The surface this nanobody covers is built from the strands of a β-sheet, the loops beside them and a short stretch of helix, and it mixes acidic side chains with aromatic and aliphatic ones. It belongs to an IS200/IS605 family transposase from Chloroflexota, of which the sequence here may be a single domain. All the structures and binding effects that follow come from modelling, and none is a laboratory observation.

The target: MPFWRNYYHIVWATKNREPFITPTIEPRLFAYIVRKSAELGAYVYAIDGWTEHTHAVAAIPPHVAVSHWVKTIKGASSHDLNQQGLPSHFAWQRGYGVLTLGQR

The starting nanobody: EVQLQASGGGFVQPGGSLRLSCAASGATFSNSLIGWFRQAPGKEREFVSAINTGKKEIHYYADSVKGRFTISRDNSKNTVYLQMNSLRAEDTATYYCAWKQRSSSGIIYRYWGQGTQVTVSS

Predicted starting complex, target first:
């Protein structure tokens, strides 16, 4: 069976690992990431994290680079939180970790 | 195996106070975010308060409860408390204890207790 989707475990952190992801904002942040990911044609199987980082298991289609997915998700989510003042200085750290997961 | 027991709900007049308790069995609070969510009929579940039990203890409150509610813990009883003062009709909800724990390997476990009803009658 040919693969036409790739699966990834992606991890990224807040700027300087500041504990910005409070229990107050976490549900909004994760819901936003799931919705924004769907706009790119990706599917988030799992998303979780702590106050200073997020990790997701996602299927990202072959025509979407993982780096583009990450940049889009980080940019859109930080903008959304800052527009809501949650907190007004929310920022992600540059970079991410990725592990490619086999289909089989 | 891991269970959360929430208690302390009841009926109270506006302006009154209640103290909720959340006791854990089957594990101890370490590297944890423990606290409460609440859900009123016809509304989405919303965050109320939590304690981070990591290297620095940090207390979190929803804006709607800041200054009225105080979260605390007693490690000897493996219990987290929510002191709810100056209660209002809009605080009426089922309150759920929630626990998110991070293992040494980075795996995150989530646990929910059964709800306890808080009713603030006008």

Residues are numbered consecutively along each chain, without an antibody numbering scheme. Each mutant is made from the best design so far, called the parent, and is compared with it.

At the outset, the binder's Phe47, Ala50 and Tyr60 cover the target's loop from Thr22 to Thr24. Leu33 in CDR1 lies against the target's Trp50, and CDR3 reaches the sheet and the nearby acidic residues through Lys100, Arg102, Ile108 and Arg110.

What happens when an aromatic ring replaces a CDR3 lysine, in p.Lys100Phe? The mutant is predicted to bind more weakly. In the parent, Lys100 forms salt bridges with the target's Glu26 and Asp48, donates a hydrogen bond to the backbone of Gly49 and rests against Trp50. Phenylalanine could in principle pack on a tryptophan, but it can supply none of the polar interactions, and the mutant has no reliable modelled position on the target. Lysine stays.

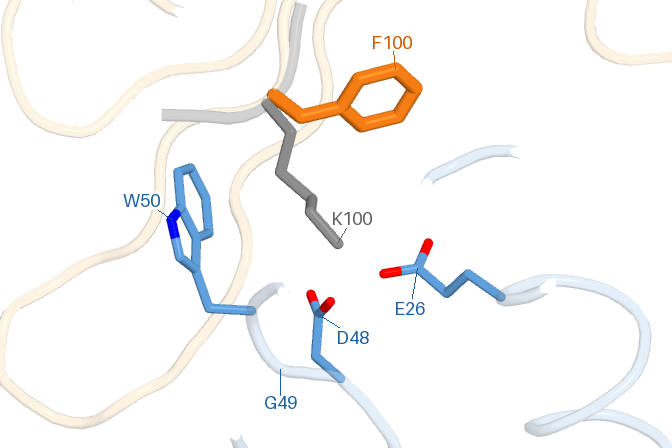
The change p.Lys100Phe, laid onto the parent's pose near the target's Glu26, Asp48, Gly49 and Trp50, with the old side chain in gray, the new one in orange and target residues in blue. The close-ups each come from a single predicted structure, whose polar contacts are dashed; some don't hold up in repeat predictions, and the text doesn't count them.

How does p.Arg110Leu fare, further along CDR3? It is expected to reduce affinity. The binder's Arg110 pairs with the same target carboxylates as Lys100, those of Glu26 and Asp48. Leucine would put a short hydrocarbon next to these charges, which probably explains why no convincing complex emerges. The parent is unchanged.

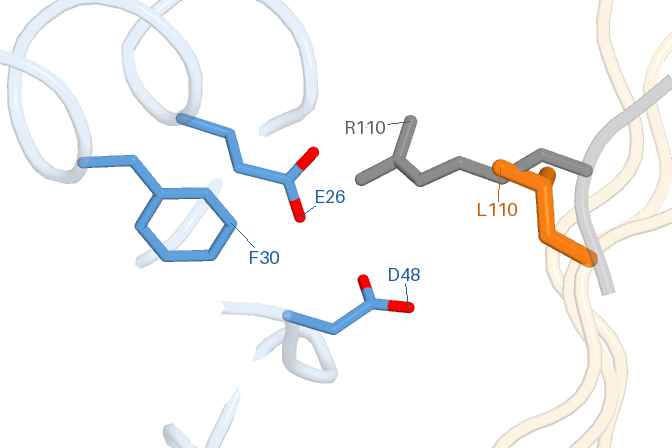
The change p.Arg110Leu, with the target's Glu26, Phe30 and Asp48.

What about a polar side chain in CDR1, with p.Leu33Gln? This mutant is predicted to bind more tightly, and it becomes the parent. Leucine lies against the target's Trp50 and so does glutamine, so the contacts do not account for the gain. One possibility is that glutamine keeps the packing through its methylene groups while its amide is more comfortable near water.

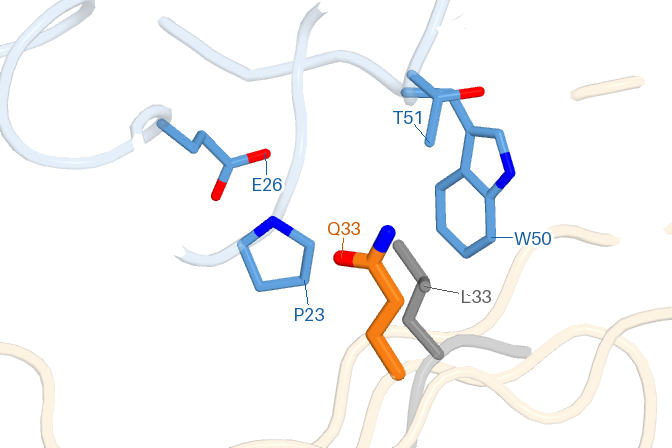
The change p.Leu33Gln, with the target's Pro23, Glu26, Trp50 and Thr51.

And if glutamine goes into CDR3, as p.Arg110Gln? A large reduction in affinity is expected, and the change is dropped. Glutamine can form hydrogen bonds, but it is neutral and shorter than arginine, so it cannot reproduce the salt bridges to the target's Glu26 and Asp48. The model finds no dependable docking arrangement. Taken with the leucine mutant, this suggests that the position needs charge or reach, and that polarity alone is too little.

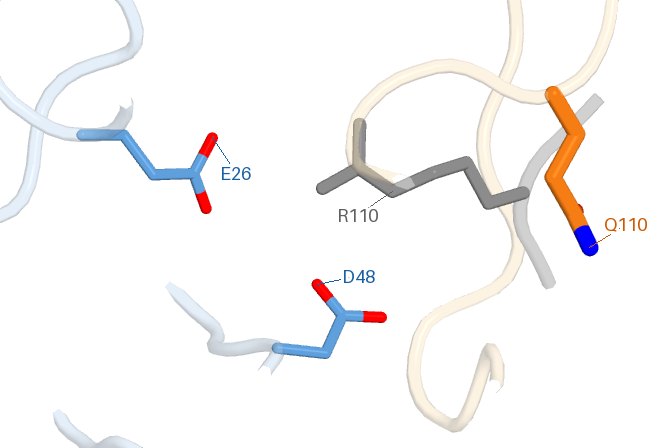
The change p.Arg110Gln, with the target's Glu26 and Asp48.

What does a large ring do in CDR2, in p.Asn52Trp? Weaker binding is predicted, so the parent keeps asparagine. The binder's Asn52 only grazes the target's Thr51, and with tryptophan the binder's placement becomes uncertain. The indole may be too bulky here, since a lightly touching residue does not necessarily have free space around it.

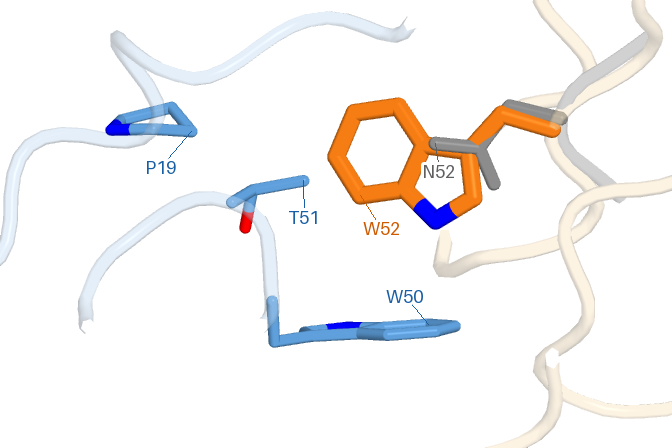
The change p.Asn52Trp, with the target's Pro19, Trp50 and Thr51.

Where does p.Asn31Phe + p.Lys100Glu lead, altering CDR1 and CDR3 together? The pair is expected to reduce affinity sharply, and neither change is kept. The binder's Asn31 just brushes the target's Trp50, whereas Lys100 is closely engaged with Glu26, Asp48, Gly49 and Trp50. No trustworthy complex is obtained. Placing glutamate beside the target's carboxylates should turn attraction into repulsion and is the likelier cause, although the effect of the phenylalanine cannot be separated out.

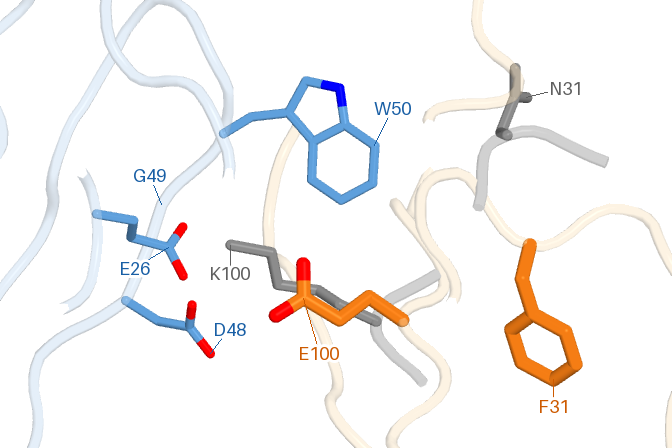
The changes p.Asn31Phe + p.Lys100Glu, laid onto the parent's pose near the target's Glu26, Asp48, Gly49 and Trp50.

What comes of p.Ile108Gln, where CDR3 meets the sheet? The mutant is predicted to bind much more tightly and takes over as the parent. Isoleucine simply packs against the target's Gly49 and Trp50. Glutamine keeps the contact with Trp50 and hydrogen-bonds to His53 and to the backbone of Gly49, while its own backbone bonds to His55. An amide can both donate and accept hydrogen bonds, which seems to suit a spot lined with histidines and available backbone groups.

The neighbouring residues shift as well. The binder's Ile107 now rests on the target's His9 and His55, and the binder's Tyr109 reaches the target's Ala46. Arg110 gives up its salt bridge to the target's Asp48, a loss that the closer fit of this stretch apparently outweighs.

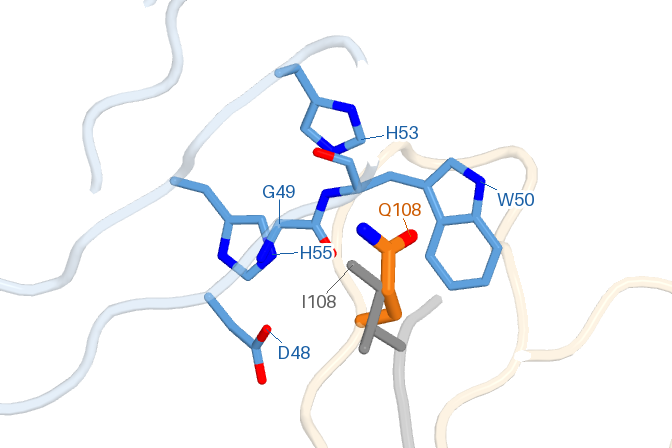
The change p.Ile108Gln, with the target's Asp48, Gly49, Trp50, His53 and His55.

How does a branched hydrocarbon do in CDR2, with p.Asn52Ile? It is expected to reduce affinity, and the parent stands. Asparagine skims the target's Pro23 and Thr51, while isoleucine packs properly on Pro23, and the binder's Arg110 regains its salt bridge with Asp48. However, the binder's Gln33 loses a contact with Pro23, Ile107 leaves the target's His9, and the backbone bond from Gln108 to the target's His55 disappears. The local gain seems to be outweighed by a poorer fit elsewhere.

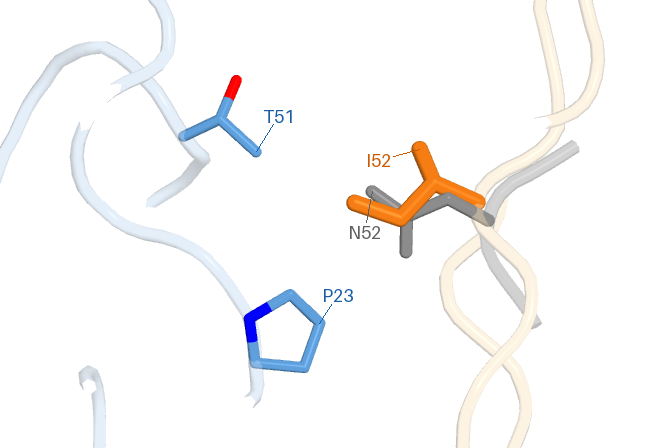
The change p.Asn52Ile, with the target's Pro23 and Thr51.

What if the CDR3 lysine gives way to a side chain of similar shape, in p.Lys100Met? Far weaker binding is predicted, and lysine is retained. Methionine is long and flexible enough that it might lie along the target's Trp50, but it lacks the ammonium group that engages Glu26, Asp48 and the backbone of Gly49. With no well-defined complex in the model, the inference is that shape cannot stand in for those interactions.

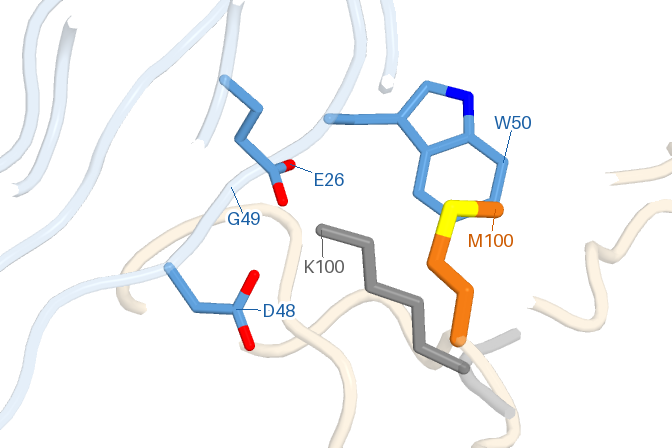
The change p.Lys100Met, laid onto the parent's pose near the target's Glu26, Asp48, Gly49 and Trp50.

What is the effect of removing a hydroxyl from CDR3, with p.Tyr109Phe? Affinity is expected to fall steeply, so tyrosine remains. Tyr109 lies across the target's Ala46, Asp48 and His55, whereas phenylalanine holds no lasting contact. Its neighbours loosen too: Ile107 loses the target's His9, and the backbone hydrogen bonds from Gln108 to the target's His55 and from Arg110 to the target's Asp48 are gone. The hydroxyl may help to seat the ring, though no specific hydrogen bond is seen that would explain how.

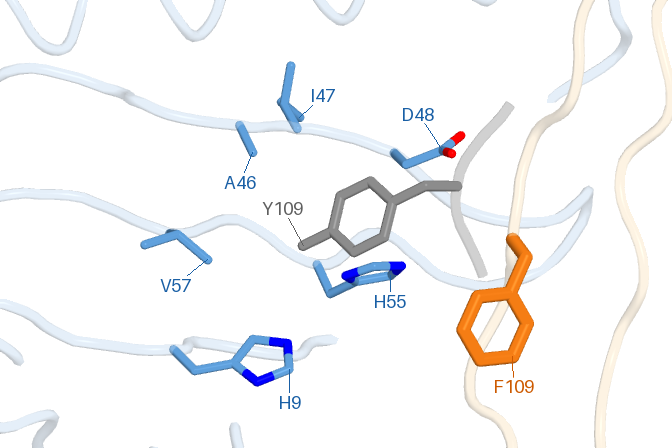
The change p.Tyr109Phe, with the target's His9, Ala46, Ile47, Asp48, His55 and Val57.

How do two conservative changes in CDR3 fare, p.Lys100Arg + p.Gly106Ala? This mutant is predicted to bind far more weakly and is set aside, with no secure placement on the target. Arginine keeps the positive charge, but its broad guanidinium may not fit where lysine meets the target's Glu26, Asp48, Gly49 and Trp50. The binder's Gly106 makes a backbone hydrogen bond to the target's His53, and an added methyl group could restrict the conformation that allows it. Either change, or both, could be responsible.

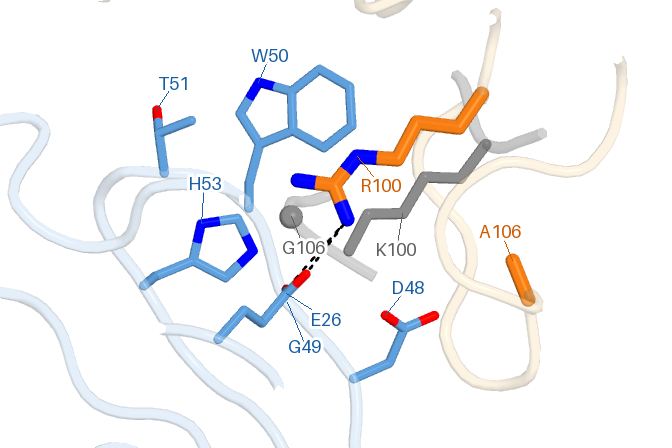
The changes p.Lys100Arg + p.Gly106Ala, with the target's Glu26, Asp48, Gly49, Trp50, Thr51 and His53.

What happens when histidine meets histidines, in p.Ile107His? The change is expected to reduce affinity greatly and is not adopted. The binder's Ile107 packs on the target's His9 and His55, and with the replacement the model cannot settle on a bound arrangement. A flat, polar imidazole probably fits against these rings less well than an aliphatic side chain does.

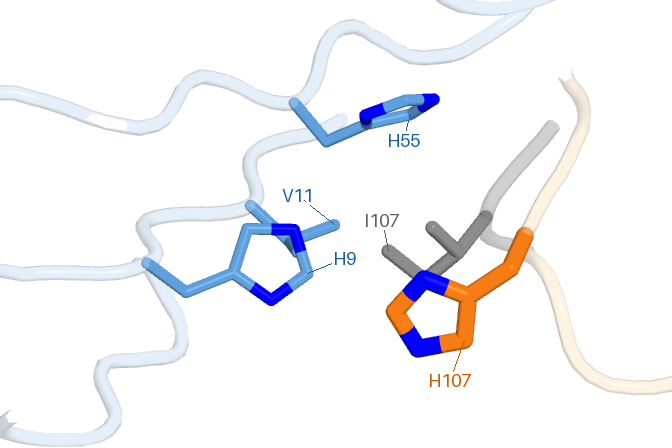
The change p.Ile107His, laid onto the parent's pose near the target's His9, Val11 and His55.

And what of removing a small side chain from CDR1, with p.Ser32Gly? Much weaker binding is predicted, and serine is kept. Ser32 has only a glancing contact with the target's Trp50, too slight to explain why the mutant lacks a credible docked structure. Glycine may make the loop more flexible and unsettle the adjacent Gln33.

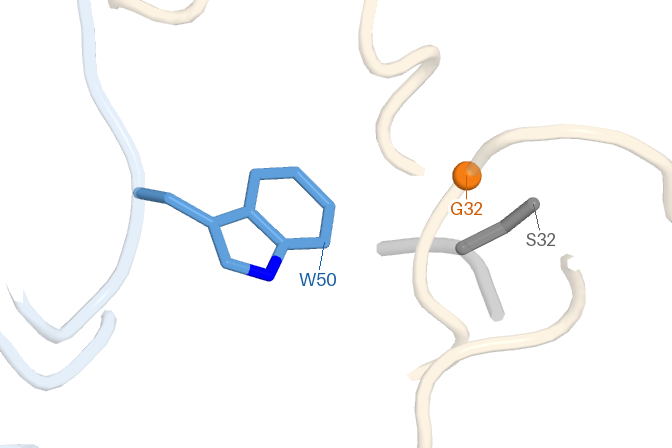
The change p.Ser32Gly, with the target's Trp50.

What does p.Asn52Ile + p.Ile107Leu do, combining CDR2 and CDR3? The combination is expected to enhance affinity, and it becomes the parent. As before, the binder's Ile52 packs on the target's Pro23, which asparagine only skimmed, and Gln33 loses its contact there. This time CDR3 stays seated: Leu107 lies on the target's His9 and His55, as isoleucine does in the parent, and Gln108 keeps its backbone bond.

Since p.Asn52Ile alone is predicted to weaken the same parent's binding, leucine makes the difference in this background, perhaps because its branch point lies further from the backbone. Leucine is not tested by itself, so whether Ile52 adds anything is unknown.

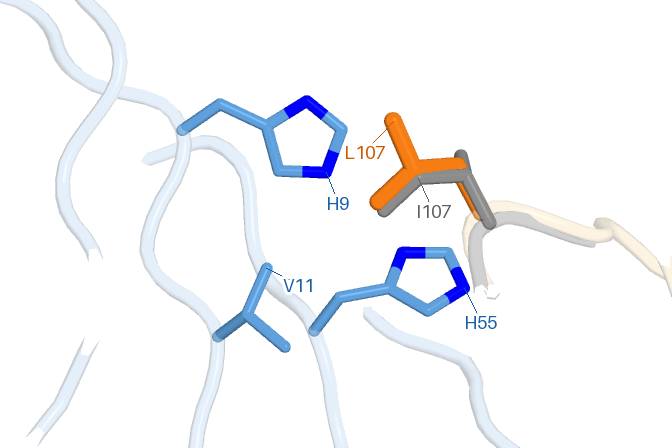
The change p.Ile107Leu, with the target's His9, Val11 and His55.

What follows from p.Gln101Val, next to the CDR3 lysine? A large loss of affinity is expected, and glutamine stays. Both residues make only marginal contact with the target's Trp50, and the differences appear further along the loop. Gly106 loses its backbone bond to the target's His53, and Leu107 comes away from the target's His9 and His55. Valine, branched close to the backbone, may alter the shape of CDR3.

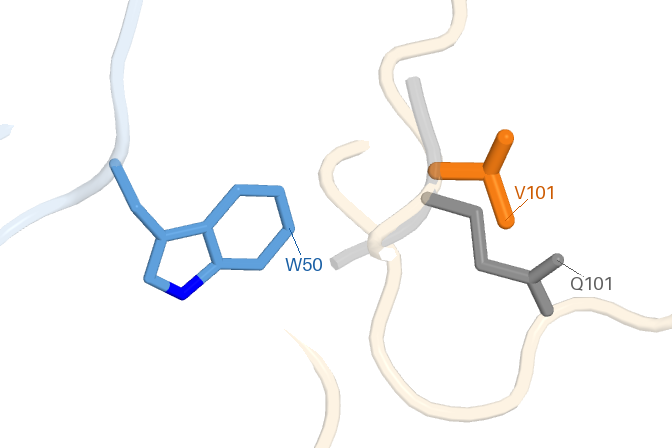
The change p.Gln101Val, with the target's Trp50.

How does this parent respond to p.Lys100Leu? The mutant is predicted to bind much more weakly and is discarded. Leucine offers neither salt bridges to the target's Glu26 and Asp48 nor a hydrogen bond to Gly49, and any packing on Trp50 is not enough to give a well-supported complex. As with phenylalanine and methionine, hydrophobic surface appears to be no substitute for lysine's charged tip.

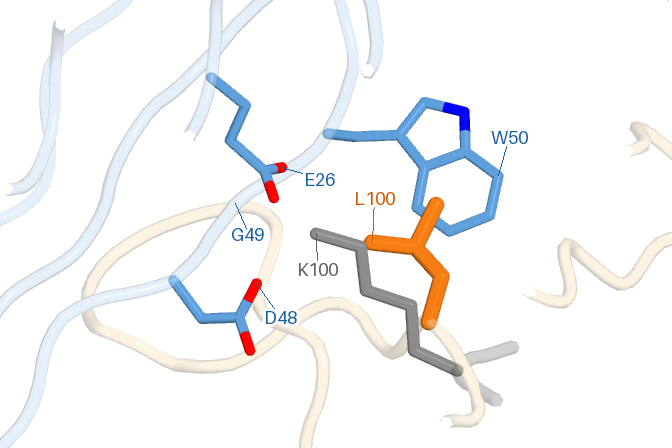
The change p.Lys100Leu, laid onto the parent's pose near the target's Glu26, Asp48, Gly49 and Trp50.

What about p.Gln33Glu + p.Arg110Thr, in CDR1 and CDR3? Together they are expected to reduce affinity severely, and neither is carried forward. In the parent, Gln33 rests on the target's Trp50, while Arg110 forms a salt bridge with the target's Glu26 and a backbone hydrogen bond to Asp48. The mutant's position on the target is unresolved. Adding a negative charge and removing a positive one should both be unfavourable near an acidic patch, but their shares cannot be told apart.

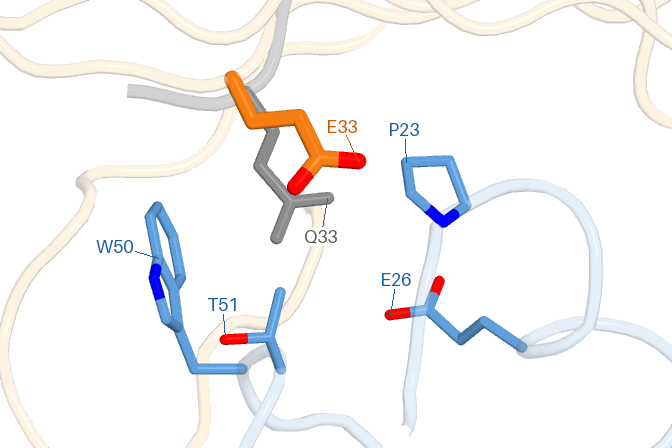
The change p.Gln33Glu, laid onto the parent's pose near the target's Pro23, Glu26, Trp50 and Thr51.

The best design overall is therefore p.Leu33Gln + p.Asn52Ile + p.Ile107Leu + p.Ile108Gln. It is predicted to bind much more tightly than the starting nanobody, and its interface is modelled with confidence.

Its sequence: EVQLQASGGGFVQPGGSLRLSCAASGATFSNSQIGWFRQAPGKEREFVSAIITGKKEIHYYADSVKGRFTISRDNSKNTVYLQMNSLRAEDTATYYCAWKQRSSSGLQYRYWGQGTQVTVSS

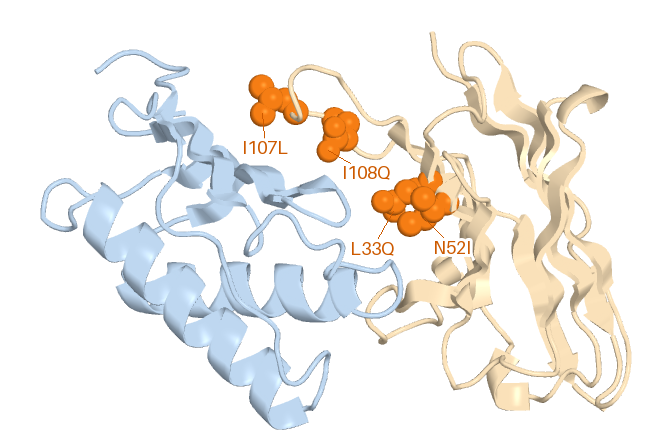
The whole final complex, with the target in pale blue, the binder in pale orange and the side chains that differ from the start as orange spheres.

What, then, does this target want from a binder? The predictions favor positive charge facing its Glu26 and Asp48, supplied by lysine at binder position 100 and arginine at 110. Along the sheet they favor a glutamine at 108 that can hydrogen-bond to the target's Gly49 and His53, flanked by an aliphatic residue at 107 against His9 and His55 and a tyrosine at 109 over Ala46, Asp48 and His55. Glutamine is preferred to leucine at binder position 33, beside the target's Trp50, and isoleucine at 52 is favored only in the company of Leu107. The binder's Phe47, Ala50 and Tyr60 cover the target's loop around Pro23, and Arg102 pairs with the target's Glu52 despite lying near Arg17, but none of these binder positions is varied.

The predictions argue against neutral or acidic side chains facing the acidic patch, tryptophan at binder position 52, histidine at 107 and removal of the hydroxyl from Tyr109. They also favor leaving the binder's Ser32 and Gln101 in place, since these residues hardly meet the target yet may hold the binding loops in shape.